# Side-chain swaps in an antibody Fv directed at a Vibrio DUF1840 protein

The target was a DUF1840 domain-containing protein from Vibrio.

Target sequence: MLVIFSCKNHASVIMFGDIAQEMIRMMGHSGTVPSAILSPNIPEALEKLKSALENEKIQYLNNIETHEEDEGSEQPVSIFIRAYPLLELLNSAAEGECDVMWDTL

Starting Fv, with VH and VL each numbered sequentially: VH: QVQLVQSGAEVKKPGASVKVSCKAFGYTFTRHVIHWVRQAPGQGLEWVGWIGIKKPKTNYAQKFQGRVTMTRDTSISTAYMELSRLRSDDTAVYYCARDRTSDDPEEIWGQGTMVTVSS VL: DIQMTQSPSSVSASVGDRVTIACRASESILTSVNWYQQRPGKAPQLLIYAASNLQSGVPSRFSGSGSGTDFTLTINSLQPEDFATYYCQQEYDLSLTFGGGTKLEIK

Modelled complex:
């Protein structure tokens, strides 16, 4: 499943549904597709997503040590990288006081 | 009965184009994405691209960028993949596949279309 | 693009054996891995989605595990119909990629 996130003042963001639904739940939403978060609630959803992603990053880094053989490697934490376009969209929506909607593609 | 039915086998010369069709039955065509995947004889699976049906966005594998075009006609529930400037290493079976959604959790594949490119 | 390195490329086993197939992603993809079975002359079939979830109708002898970069498909008590080629596939990035495949042959 592919999910598209839309906000009036930002380019749309597309994700595969498993990742998208995880991030929707991290925002404090049920994970229902299609759905929306109204503009007054966007700041809280953004902070919930940031906090949840930080916790996932910490857990990932703790686990990778048992499988990491490359000393001095600067492997990016891909969860933050993949989430970054959605974080930008939510930040833009918070600043512009716009609703955020998502649907299947 | 949910299914995807693809057009028949094609034989093409190098430099030609091919357009493969994929007709959907038994489900709401606009609720799903269609993927195109190919497999050369004796080789592994290779993703070609996807097309969103409700919102007609596309994404193509880098190696096909500029040679592949994916379209759809919602009035006849049909997706298309066109590959241009064919060469012998484009010889493959081309599959269309419908993605899973929360409401329709099954992935459905077409039967495949053999495209043979030979001099 | 995210590269998926699958090992082994082939395996020879007997009915009743346990088989494990590995897949490694070039970067962390959380659990965004699917596993496919392809029998000769047939379209691929989804076995496992999101690393560990069995697709409806898939026998319970199939299981998947892993997160981050390392993933496994395990077949417990191999059956005659399980002799096929198996592919991992990532769908973390919008540009999907498959592993090279693992051909499972009868010994």

Every structure and ranking described here came from computation, and none was measured experimentally.

(1) Swapping VH arginine 31 to leucine, valine 33 to phenylalanine and lysine 54 to glutamate ranked the mutant lower than the starting Fv, which remained the working design. VH Arg31 had only grazed the target, but VH Val33 had rested against target Leu2 and Leu105, and VH Lys54 had formed a salt bridge with target Asp103. The mutant could not be placed reliably, so crowding and charge repulsion were only possible explanations.

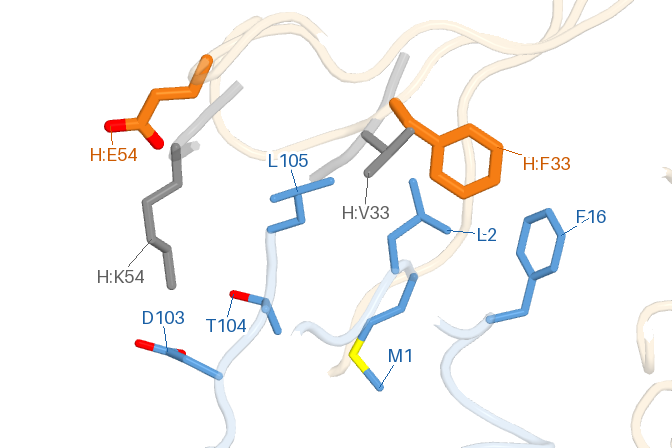
VH valine 33 to phenylalanine and lysine 54 to glutamate near target Leu2, Asp103 and Leu105, with old side chains gray, new ones orange and target residues blue. These views use one predicted model apiece and draw its polar contacts as dashes; the text goes by what most predictions agree on, which may be fewer bonds.

(2) With VL glutamate 91 to methionine, the rank was essentially unchanged, and the swap was not kept. Both side chains lay against target Phe16. Methionine removed a negative charge from beside target Asp18, but this brought no evident benefit.

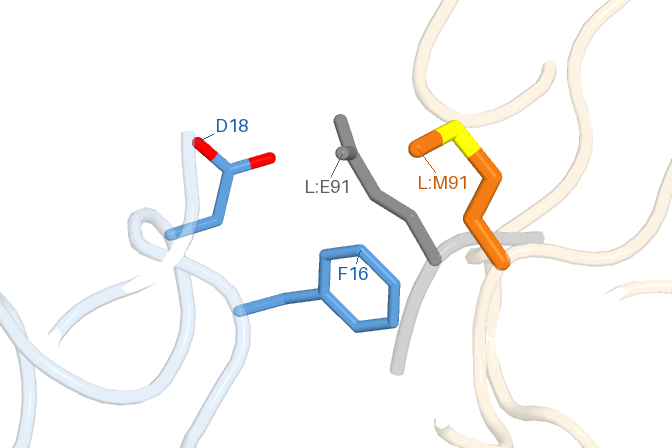
VL glutamate 91 to methionine, with target Phe16 and Asp18.

(3) The swap of VH isoleucine 53 to tyrosine ranked lower and was dropped. Isoleucine had shared a main-chain hydrogen bond with target Leu105, whereas the mutant had no dependable pose. The larger ring may have disturbed the loop that presented this backbone.

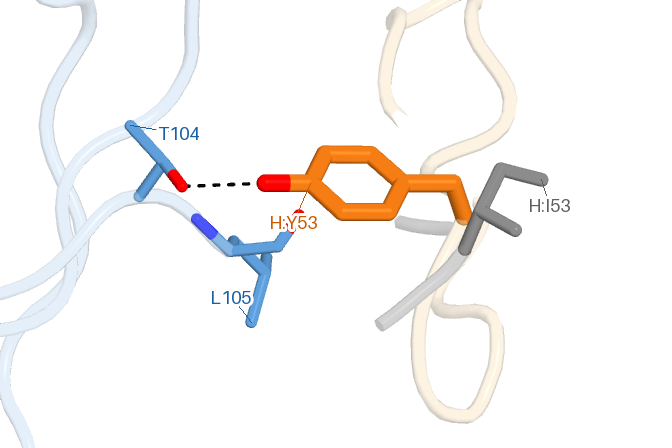
VH isoleucine 53 to tyrosine, with target Thr104 and Leu105.

(4) The swap of VL serine 32 to arginine ranked higher and entered the working design. Arginine retained serine's contact with target Ile19 and added a salt bridge to Asp18, which apparently outweighed its proximity to the target's positive Arg82. The pose also shifted: VL Glu91 no longer sat near target Asp18, and VL Leu30 met target Glu74, while VL Tyr92 and Leu94 lost contact with target Ile19 and Met15, respectively.

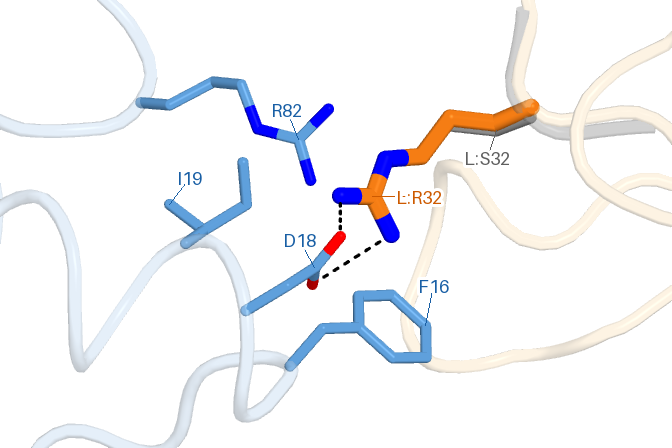
VL serine 32 to arginine, with the old binder laid onto the new pose beside target Asp18, Ile19 and Arg82.

(5) Together, VH aspartate 99 to glycine, VH threonine 101 to tyrosine and VL leucine 30 to phenylalanine ranked much lower and were discarded. VH Asp99 had hydrogen-bonded to the backbone of target Met1, VH Thr101 had leaned on the same residue, and VL Leu30 had touched target Glu74 and Ser78. No trustworthy pose emerged, so the loss of a bonding side chain could not be separated from the addition of two bulky rings.

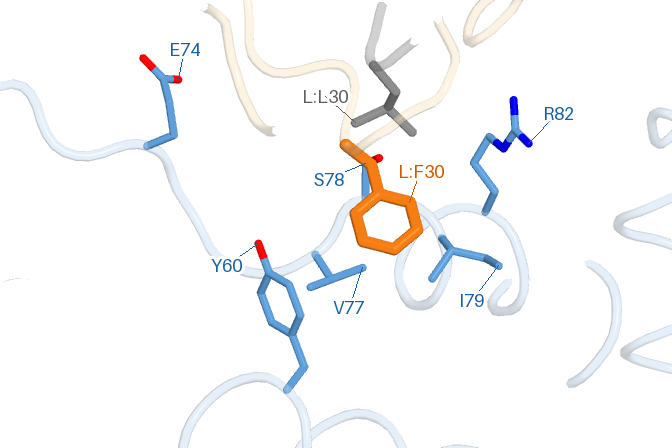
VL leucine 30 to phenylalanine, with target Glu74, Ser78 and Ile79.

(6) Changing VH lysine 57 to isoleucine gave a higher rank and a new working design. Lysine had lain across target Ile4, Ile14 and Leu105, whereas isoleucine contacted only Leu105. Since contact shrank, the gain may have come from taking a charge off this hydrophobic patch.

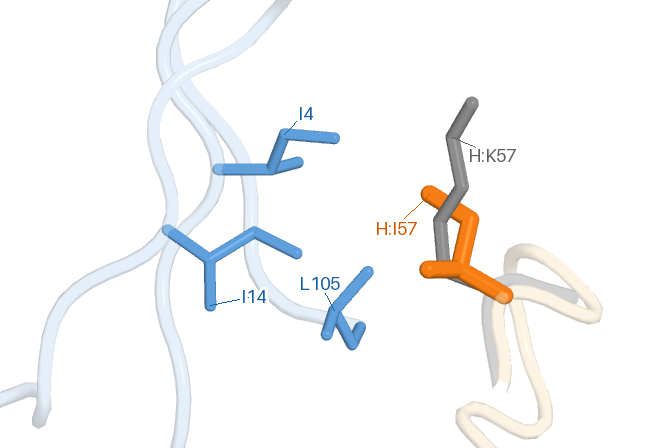
VH lysine 57 to isoleucine, with target Ile4, Ile14 and Leu105.

(7) The mutant carrying VL serine 28 to lysine ranked level with the working design and was set aside. Serine had no persistent partner, and lysine merely brushed target Glu71 without forming a salt bridge.

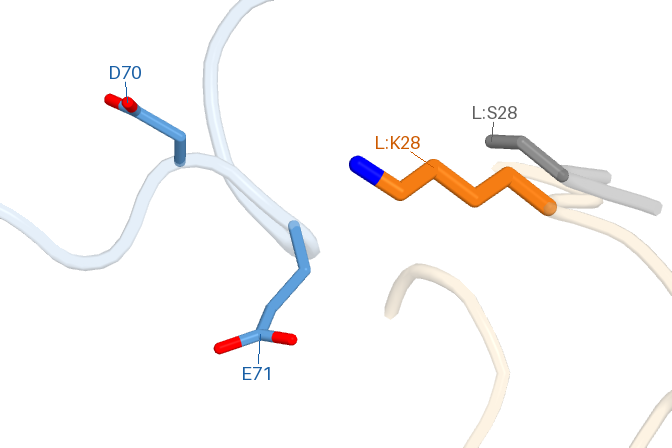
VL serine 28 to lysine, with target Asp70 and Glu71.

(8) Combining VH aspartate 99 to threonine, VH arginine 100 to leucine and VL tyrosine 92 to phenylalanine ranked far lower, and none was kept. VH Thr99 lost the hydrogen bond to target Met1, while VH Leu100 preserved its main-chain bond there and VL Phe92 preserved the contacts with target Arg82. Elsewhere, VH Ile53 and Lys54 lost hydrogen bonds to target Leu105 and Thr104, respectively. Removal of VH Asp99, shared with mutant 5, was a plausible cause but was not isolated.

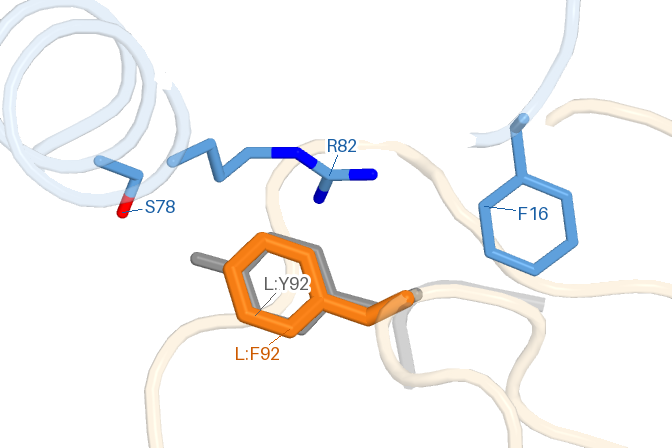
VL tyrosine 92 to phenylalanine, with target Phe16, Ser78 and Arg82.

(9) A mutant with VH lysine 55 to isoleucine, VH arginine 100 to lysine and VL arginine 32 to serine ranked much lower and was rejected. VH position 55 still only skimmed the target, and VH Lys100 kept the main-chain bond to target Met1. The clearest loss was the salt bridge from VL Arg32 to target Asp18, consistent with mutant 4, although the VH swaps may also have contributed.

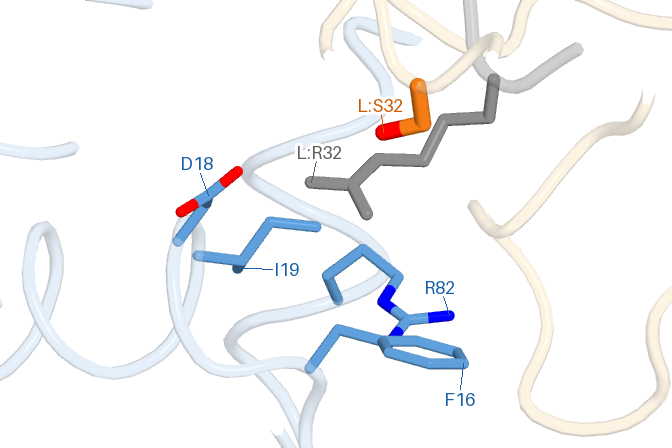
VL arginine 32 to serine, with target Asp18, Ile19 and Arg82.

(10) Swapping VH proline 56 to aspartate left the rank about the same, and the working design stood. Proline had made no lasting contact, and aspartate scarcely reached target Leu105. The neighboring VH Lys55 gained a salt bridge with target Asp103, without apparent advantage.

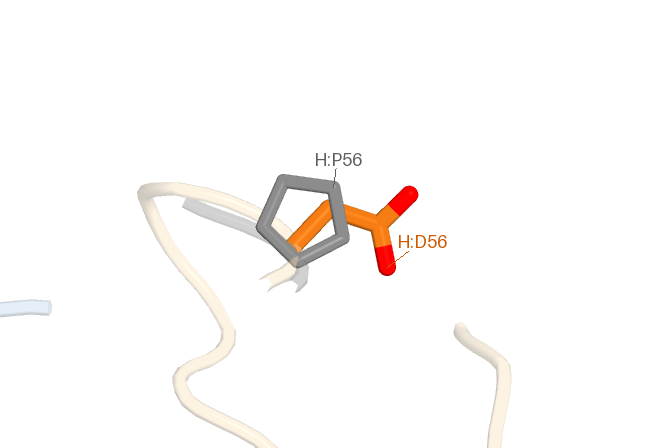
VH proline 56 to aspartate, with no target residue close enough to draw.

(11) For VL aspartate 93 to tyrosine, the rank hardly moved, and the swap was not adopted. Either side chain made only glancing contact with target Phe16, suggesting that the added ring found little to pack against.

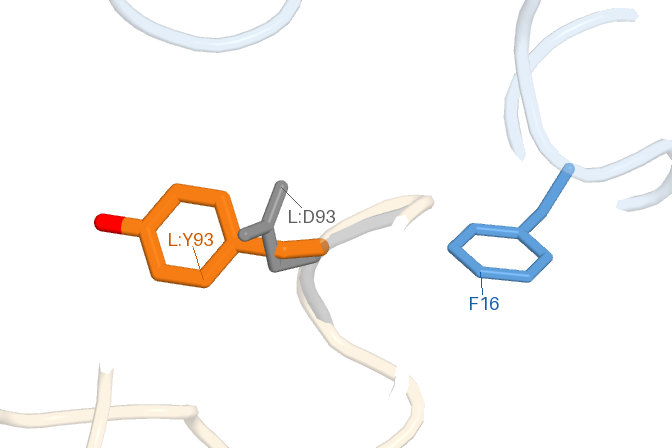
VL aspartate 93 to tyrosine, with target Phe16.

(12) Changing VL leucine 94 to aspartate sent the rank far lower, so leucine stayed. It had nestled against target Ile14 and Phe16, whereas aspartate only grazed target Phe16 and Arg82. VL Glu91 also came near target Asp18 again. Trading hydrophobic packing for a carboxylate, which is costly to strip of water, probably explained the fall.

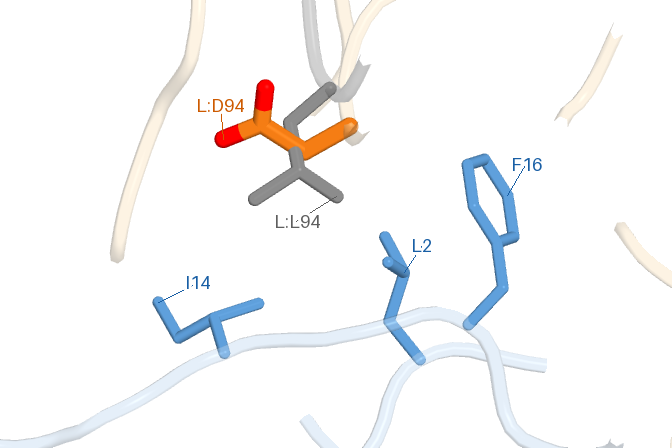
VL leucine 94 to aspartate, with target Leu2, Ile14 and Phe16.

(13) The swap of VH arginine 31 to lysine ranked on a par with the working design and was left out. Neither residue engaged the target steadily, and the charge was conserved.

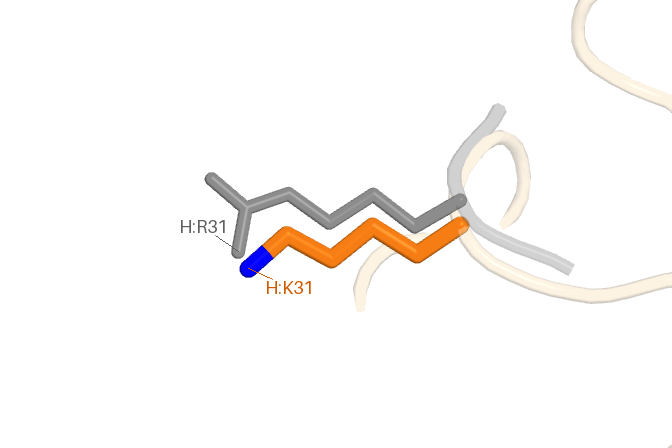
VH arginine 31 to lysine, with no target residue within drawing range.

(14) With VH lysine 54 to arginine, the rank held steady, and lysine was retained. Both formed a salt bridge with target Asp103 and a hydrogen bond to Thr104, in arginine's case to its backbone. Arginine also showed a main-chain bond to target Leu105. Either positive side chain appeared to serve.

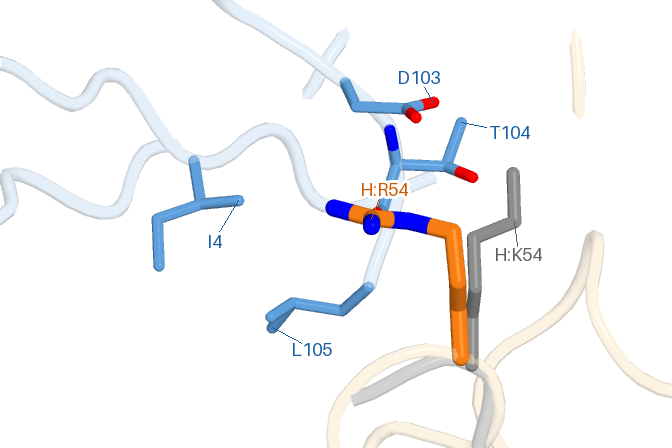
VH lysine 54 to arginine, with target Asp103, Thr104 and Leu105.

(15) Together, VH proline 56 to aspartate, VH serine 102 to proline and VL alanine 50 to lysine ranked higher, and all entered the working design. None of the old residues had held a steady contact. Now VH Pro102 rested on target Met1, VL Lys50 formed a salt bridge with target Asp18, and VH Asp56 brushed target Leu105. VH Lys55 gained a salt bridge to target Asp103 and a main-chain bond to Leu105, while VH Trp50 lost contact with target Ile14. Because VH Asp56 alone had been neutral, the other swaps were likelier contributors, though their shares were unresolved.

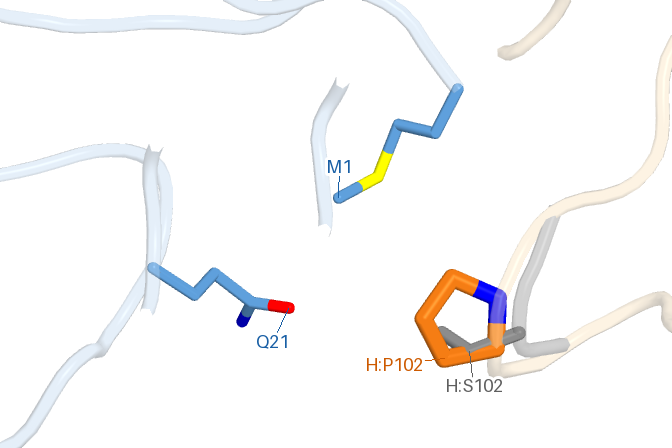
VH serine 102 to proline, with target Met1 and Gln21.

(16) The mutant carrying VH arginine 100 to tyrosine ranked lower and was not kept. The main-chain bond to target Met1 survived, and VL Leu96 gained contact with target Phe16, so the contacts did not explain the decline.

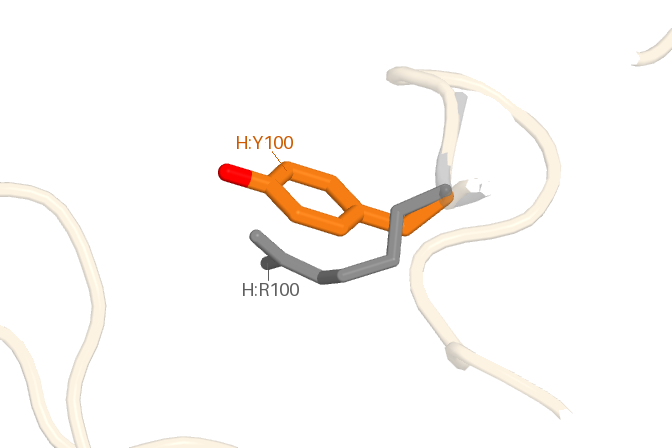
VH arginine 100 to tyrosine, with no target residue near enough to show.

The best design overall was mutant 15, which ranked far higher than the starting Fv and had a confidently predicted interface. It differed from the start by VH Asp56, Ile57 and Pro102 and by VL Arg32 and Lys50.

Final sequence: VH: QVQLVQSGAEVKKPGASVKVSCKAFGYTFTRHVIHWVRQAPGQGLEWVGWIGIKKDITNYAQKFQGRVTMTRDTSISTAYMELSRLRSDDTAVYYCARDRTPDDPEEIWGQGTMVTVSS VL: DIQMTQSPSSVSASVGDRVTIACRASESILTRVNWYQQRPGKAPQLLIYKASNLQSGVPSRFSGSGSGTDFTLTINSLQPEDFATYYCQQEYDLSLTFGGGTKLEIK

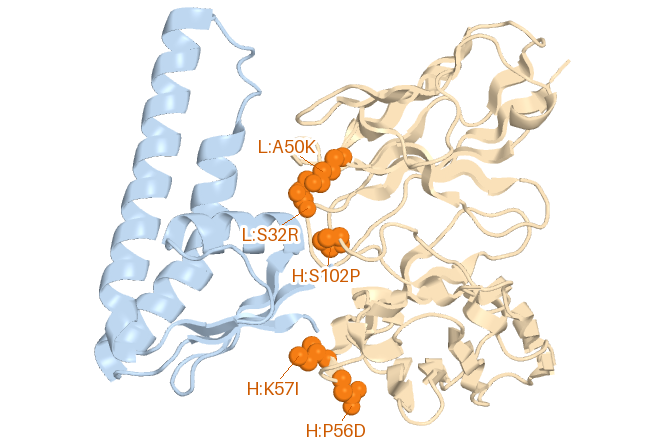
The whole final complex, with the target pale blue, the binder pale orange and the side chains that differ from the start as orange spheres.

The predictions favored positive side chains facing the target's aspartates: VL Arg32, and possibly VL Lys50, opposite Asp18, and lysine or arginine at VH 54, joined by VH Lys55, opposite Asp103. They favored nonpolar partners for the target's hydrophobic surface, most clearly VL Leu94 against Ile14 and Phe16, and VH Ile57 against Leu105. In the best model, VH Val33 and Trp50 also covered target Leu2, VL Leu30 and Tyr92 met the target helix around Ser78, and VH residues 99 to 102 held target Met1 through hydrogen bonds and packing.

The predictions disfavored aspartate at VL 94, lysine at VH 57 and tyrosine at VH 53 or 100. On the weaker evidence of combined swaps, they also argued against removing VH Asp99 or reversing the charge at VH 54. Swaps at the margins of the interface, at VL 28, VL 93 and VH 31, offered no predicted gain.